# Tuning a minibinder against a MORN repeat protein

The target is a MORN repeat variant from Variovorax: MAESAARGPSCGASAVMSWTAYSRPTLRSHHQPSMPIDAELNIAEIPYESGAIRFRYARVMAPDRTRWIRHGLFVAYHENGTVASEGQYVDGKEDGPWRDLHPNGQPAAEGRYSAGRQVGAWRFWKPDGTQEPIADYGE

The starting binder has 93 residues: MSRDDDLDDYSDVELDAILFDLTRPSKVNPEFVEKFLQVFNQFEAARGDPEARRKAVKALKAVLKEAASNPEAFKEARERLKGMKIERYLESL

This is the structural model for those sequences.
């Protein structure tokens, strides 16, 4: 079973879906809108100027072969190496559960996206763990 | 040879990463997040259209310039952009 990632680990993030889900035949993708059938996944790594990894995410080549589209697990890191944000993309747009974290590892924001829009209730926390009022973005 | 201070030369991947950081949920300054979401939607509508893409980059520059004039309101988003080459563009504002 071939993985498309040249450099990516097979697991690791605390996202709702793990990286290992991409290597299984029954990947639990809740949406398959315009993604090409049998598209080869590729893992992008985008660094800070210091060289530390800022983003790591799955991507697919667009059907017209002119650009990469984010599709699959996404992780952003603080420069200190802790997770800053994690979730997934579907056809270039945030989709499903997402969470952002403060540099100290505490949650900063949690909620859901649908097609790149915040939906439903979103929870926010200060770095000391104090929860702030919920924001509701609707459907 | 893109220049760090010329957003027109940034790749789509670079601009997408910047817009990801600029649109993180925020209780502090939802007005700027909303403006950057409008820019993001403009980029999405500009797929395959270089003229529309240039207009979206122009819109991004305008919101960044407005945000730079209010550094406390932009502080959280600017911290997320730390380490990216766009920092040099922001220093030029």
């Amino acid at each position: 079973m071939a993985e498309s990632a040249a450099r990516g680990p097979s697991c690791g993030a605390s996202a709702v879906m793990s990286w290992t889900a991409y290597s299984r035949p029954t990947l639990r993708s809740h949406h398959q809108p315009s993604m090409p059938i049998d598209a080869e996944l590729n893992i992008a790594e985008i660094p800070y100027e210091s060289g530390a990894i800022r983003f790591r995410y799955a991507r697919v080549m667009a059907p017209d072969r002119t650009r990469w589209i984010r599709h699959g697990l996404f992780v952003a890191y603080h420069e200190n190496g802790t997770v800053a944000s994690e979730g997934q993309y579907v056809d270039g747009k945030e989709d499903g559960p997402w969470r952002d974290l403060h540099p100290n590892g505490q949650p900063a924001a949690e909620g859901r996206y649908s097609a790149g829009r915040q939906v439903g209730a979103w929870r926010f926390w200060k770095p000391d763990g104090t929860q702030e009022p919920i924001a509701d973005y609707g459907e | 040879m893109s220049r760090d201070d010329d957003l027109d030369d940034y790749s789509d991947v670079e601009l997408d990463a910047i817009l990801f950081d600029l649109t993180r949920p925020s209780k502090v300054n939802p007005e700027f997040v909303e403006k950057f979401l409008q820019v993001f939607n403009q980029f999405e509508a500009a797929r395959g259209d270089p003229e529309a893409r240039r207009k979206a980059v122009k819109a991004l520059k305008a919101v960044l310039k407005e945000a730079a004039s209010n550094p406390e309101a932009f502080k959280e988003a600017r911290e997320r952009l730390k380490g990216m080459k766009i920092e040099r563009y922001l220093e030029s504002l």

The site lies largely on the target's strands. Binder Phe20, in helix 1, rests against target Phe55, Phe74, Ser85 and Trp98. In the following loop, binder Arg24 pairs with target Glu94 and Asp100, while binder Pro25 meets target Gln118, Trp122 and Phe124. All structures and binding effects here, however plausible, are computed rather than measured.

## 1. F40R

Binder Phe40, in helix 2, has no lasting contact with the target. With F40R, predicted engagement of the target intensifies greatly. Arg40 forms a salt bridge with target Glu94, and the binder shifts, also reaching target Ala76 and Pro133. The added charge pair probably drives the gain. This mutation is carried forward.

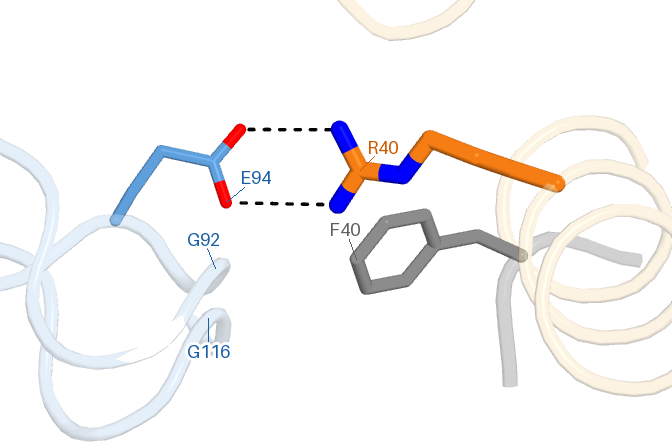
F40R with target Gly92, Glu94 and Gly116; the old side chain is gray, the new one orange and the target's residues blue. In every panel, a dashed line is a polar contact in that particular model; only those that persist from model to model count as bonds in the text.

## 2. M84N

Binder Met84, in a loop, lies against target Arg54. Following M84N, predicted affinity stays about level with the best design so far. Asn84 only grazes Arg54, suggesting that this packing contributes little. Methionine stays.

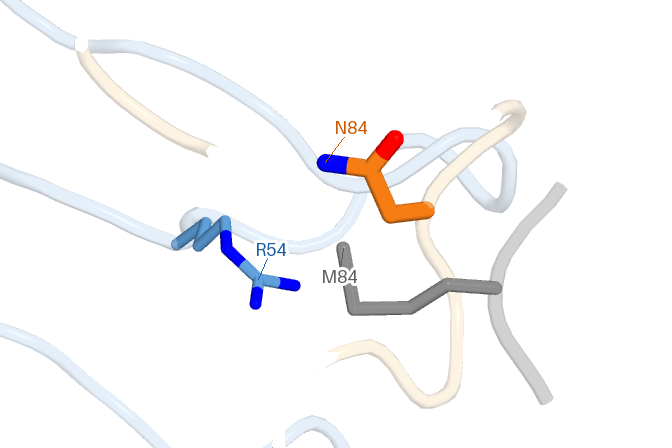
M84N with target Arg54.

## 3. D16V

Binder Asp16, in helix 1, forms a salt bridge with target Arg70. In the D16V variant, predicted recognition is far poorer than in the best design so far. The binder cannot be placed reliably. Losing the charge may matter, as may valine's poor fit to helices.

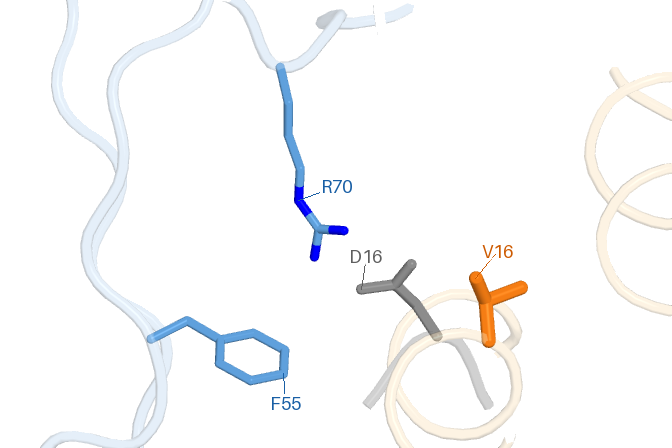
D16V laid onto the earlier design's pose, with target Phe55 and Arg70.

## 4. S26I

Binder Ser26, in a loop, brushes target Phe124 and Tyr137. The S26I variant is predicted to bind worse. Ile26 hardly reaches Phe124, while binder Pro25 and Lys27 lose their packing on target Gln118 and Pro133, respectively. The mutation may disturb the loop's shape.

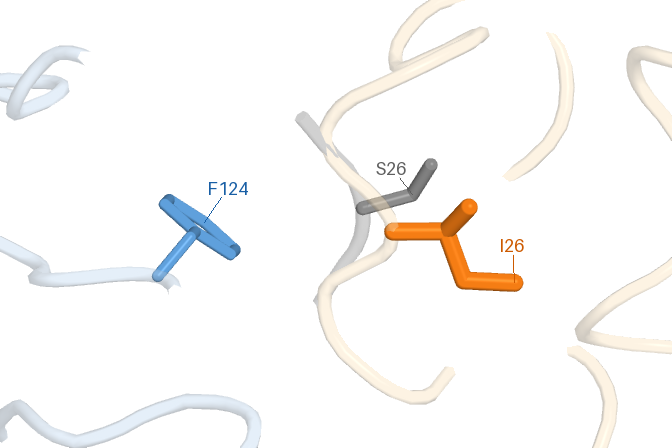
S26I with target Phe124.

## 5. S26M

S26M replaces the same lightly engaged serine with a long, flexible side chain. The modeled complex is destabilized. Met26 makes a backbone hydrogen bond to target Tyr137 and other contacts appear, but binder Arg24 loses target Asp100 and binder Lys27 leaves target Pro133. These losses may outweigh the additions.

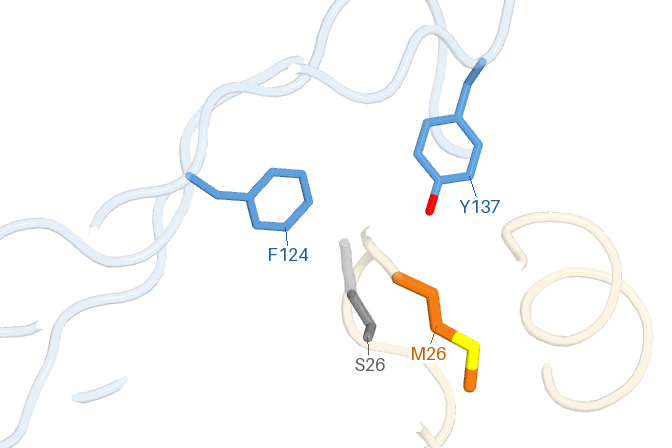
S26M with target Phe124 and Tyr137.

## 6. S26A

S26A removes just the hydroxyl of binder Ser26, near target Phe124 and Tyr137. Predicted engagement wanes. Ala26 gains the backbone bond to Tyr137, yet binder Lys27 again leaves target Pro133. Since small and large replacements both suffer, serine's polarity may help set the loop's conformation.

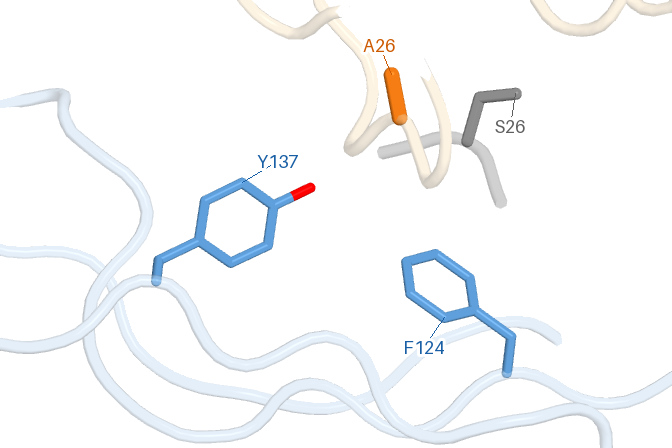
S26A with target Phe124 and Tyr137.

## 7. R24E

Binder Arg24 forms salt bridges with target Glu94 and Asp100. Following R24E, predicted affinity decreases sharply. No dependable binding arrangement emerges, probably because a negative charge now faces an acidic patch.

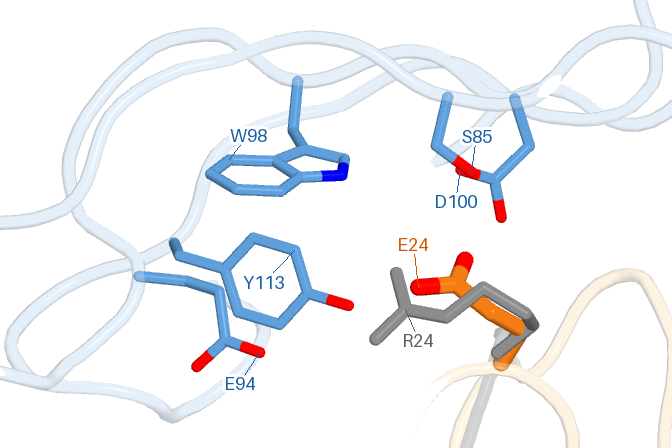
R24E laid onto the earlier design's pose, with target Ser85, Glu94, Trp98, Asp100 and Tyr113.

## 8. R24L

R24L swaps that bridging arginine for a neutral, hydrophobic residue. Predicted recognition is far poorer than in the best design so far. Leu24 only skims target Ser85 and Asp100, and the binder shifts. Avoiding repulsion is apparently insufficient: this patch seems to need a positive partner.

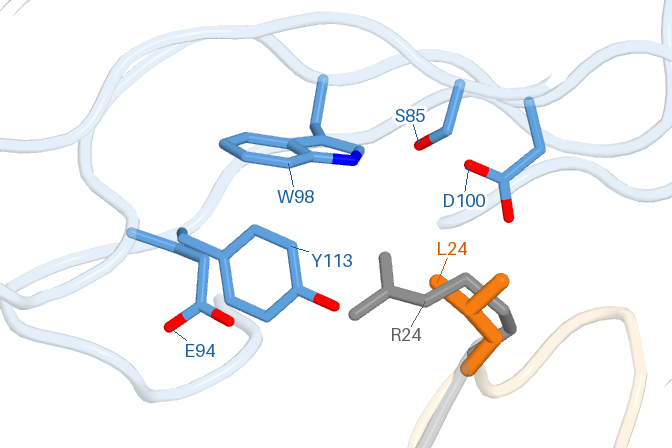
R24L with target Ser85, Glu94, Trp98, Asp100 and Tyr113.

## 9. P25D

Binder Pro25 nestles against target Gln118, Trp122 and Phe124. The P25D variant is expected to bind worse. Asp25 finds no stable partner, and the binder moves, taking its Phe20 off target Phe55, Phe74 and Ala76. A carboxylate likely suits the aromatic surface less than proline's rigid, nonpolar ring.

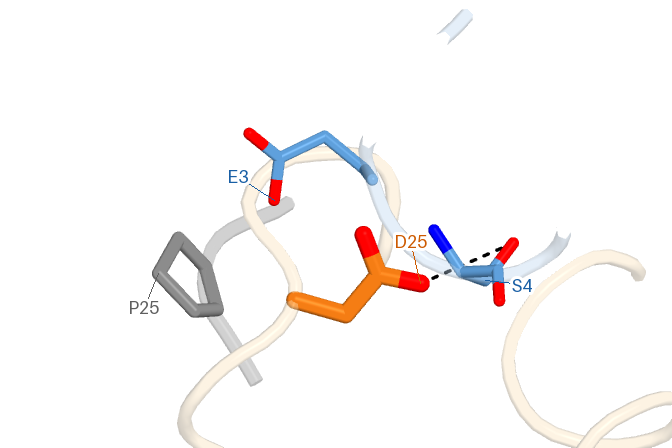
P25D with the old binder laid onto the new pose, showing target Glu3 and Ser4.

## 10. V13E

Binder Val13, in helix 1, makes glancing contact with target Ile46. When V13E is modeled, the complex is stabilized. Glu13 packs against Ile46 and forms a salt bridge with target Arg59, so both reach and charge plausibly help. Binder Gly83 also gains a backbone hydrogen bond with target Glu49. Binder Asp16 loses its bridge to target Arg70, suggesting that this bridge alone does not explain D16V. V13E is carried forward with F40R.

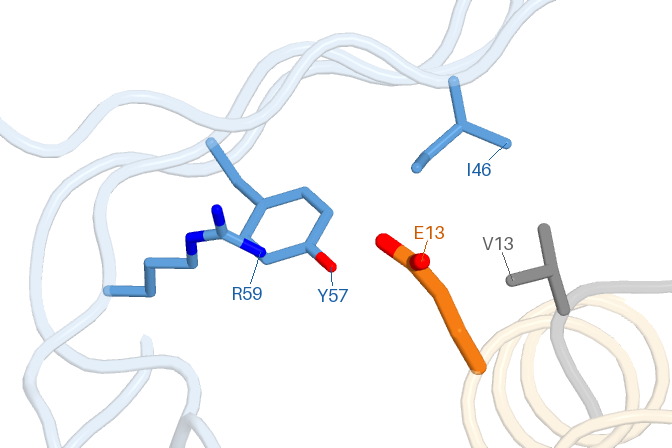
V13E with target Ile46, Tyr57 and Arg59.

## 11. P25L

P25L puts another nonpolar residue where binder Pro25 meets target Gln118, Trp122 and Phe124. Predicted engagement wanes steeply. Leu25 holds no consistent contact, and binder Lys27 loses target Phe124 and Pro133. Together with P25D, this suggests that proline's shape and backbone constraint matter beyond its hydrophobicity.

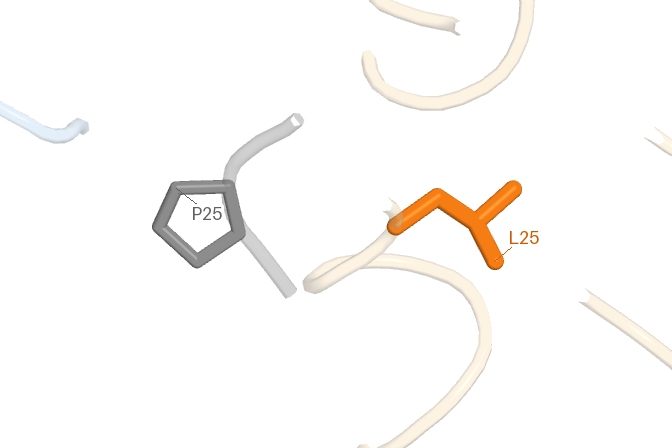
P25L with the old binder laid onto the new pose and no target residue close enough to draw.

## 12. R80V

Binder Arg80, in helix 4, hydrogen bonds to target Ser85. Following R80V, predicted affinity decreases. Val80 makes no sustained contact, binder Lys27 loses target Phe124 and Pro133, and binder Arg88 loses its salt bridge to target Glu49. A short, nonpolar side chain probably cannot replace arginine's polar reach.

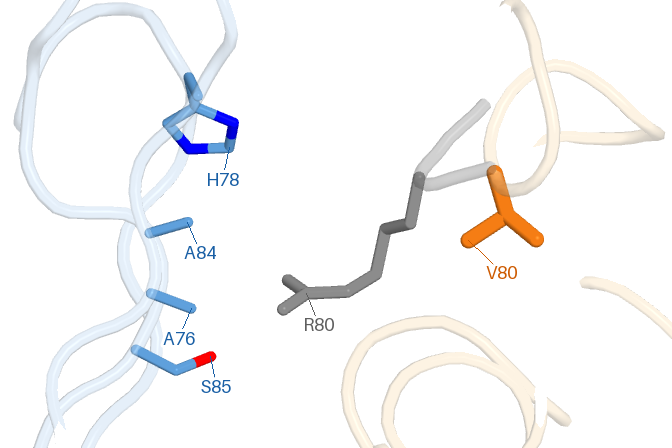
R80V with target Ala76, His78, Ala84 and Ser85.

## 13. G83E

Binder Gly83, in a loop, bonds backbone to backbone with target Glu49. In the G83E variant, predicted recognition is far poorer than in the best design so far. That bond disappears, and Glu83 presses against target Glu79, where the like charges presumably repel.

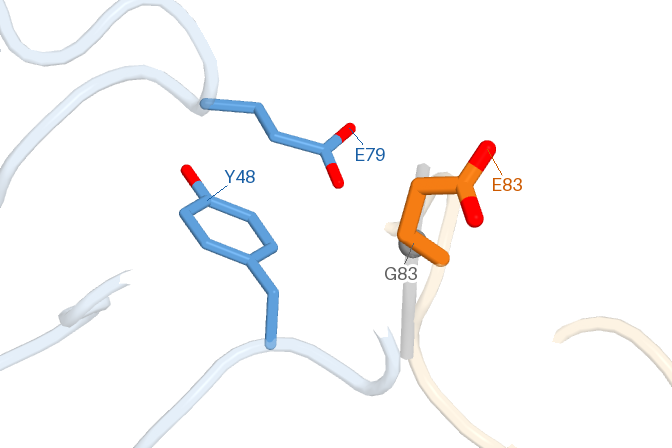
G83E with target Tyr48 and Glu79.

## 14. F20Y

Binder Phe20 sits among target Phe55, Phe74, Ser85 and Trp98. The F20Y variant is predicted to bind far worse. Tyr20 keeps the aromatic packing, touches target Ala76 and hydrogen bonds to Ser85, so the contacts do not explain the drop. One possibility is that burying a hydroxyl costs more than its bond repays.

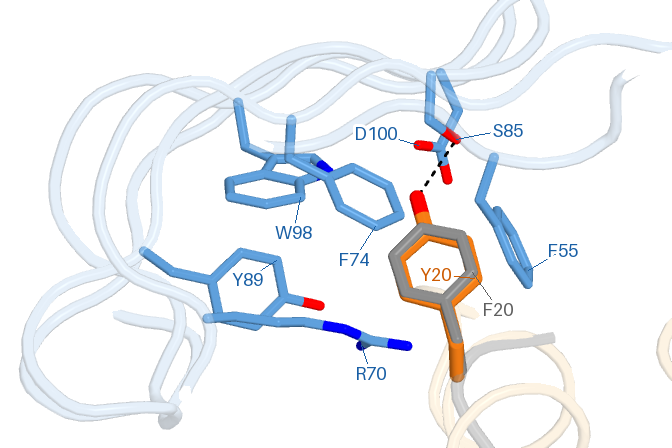
F20Y with target Phe55, Arg70, Phe74, Ser85, Tyr89, Trp98 and Asp100.

## 15. G83W

G83W places a bulky, uncharged ring where binder Gly83 bonds to target Glu49. The modeled complex is destabilized. Trp83 finds no lasting contact, and the binder shifts, its Arg88 losing Glu49. Both replacements forfeit the backbone bond, so glycine may permit a geometry that larger residues cannot adopt.

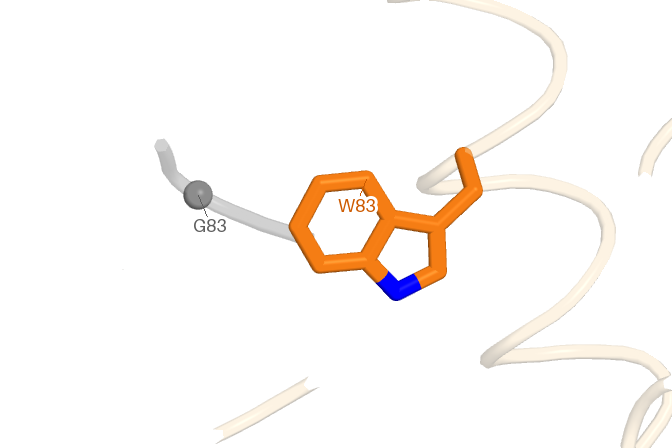
G83W with the old binder laid onto the new pose and no target residue near enough to show.

## 16. A17N

Binder Ala17, in helix 1, touches target Phe55 and makes a backbone hydrogen bond to target Arg54. With A17N, predicted engagement intensifies. Asn17 stays against Phe55 and hydrogen bonds to target Tyr57 and Arg70, while binder Glu13 also engages Tyr57. The amide likely helps by satisfying polar groups beside the aromatic patch. This mutation is kept.

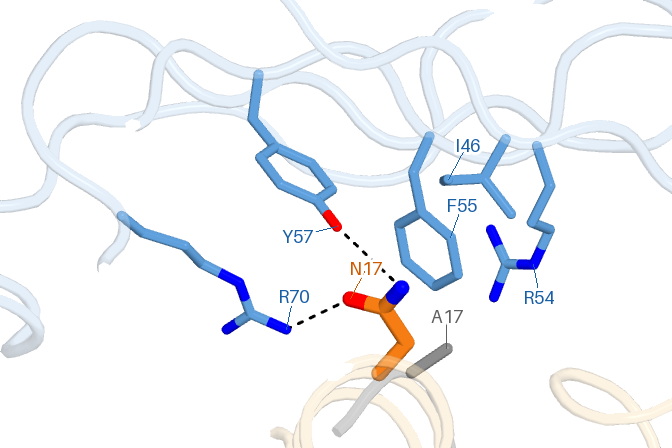
A17N with target Ile46, Arg54, Phe55, Tyr57 and Arg70.

## What the target wants

The best design overall, V13E+A17N+F40R, is predicted to bind far better than the start, with a confidently modeled interface.

Its sequence is: MSRDDDLDDYSDEELDNILFDLTRPSKVNPEFVEKFLQVRNQFEAARGDPEARRKAVKALKAVLKEAASNPEAFKEARERLKGMKIERYLESL

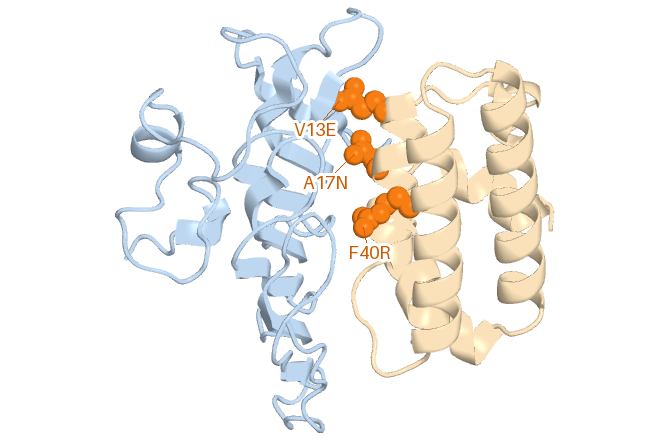
The final complex, with the target pale blue, the binder pale orange and the side chains of V13E+A17N+F40R as orange spheres.

The predictions favor a nonpolar center: binder Phe20 against target Phe55, Phe74 and Trp98, and binder Pro25 against target Trp122 and Phe124. Around it they favor complementary charges, with binder Arg24 at target Glu94 and Asp100, binder Arg40 at Glu94, and binder Glu13 at target Arg59. Binder Asn17 supplies an amide for target Tyr57 and Arg70, and binder Gly83 offers its backbone to target Glu49.

They also favor keeping binder Asp16, Ser26 and Arg80 over the nonpolar replacements tried, whereas position 84 tolerates asparagine. They disfavor acids facing target Glu79, Glu94 or Asp100, a hydroxyl on binder Phe20, and the tested substitutes for the binder's Pro25 and Gly83.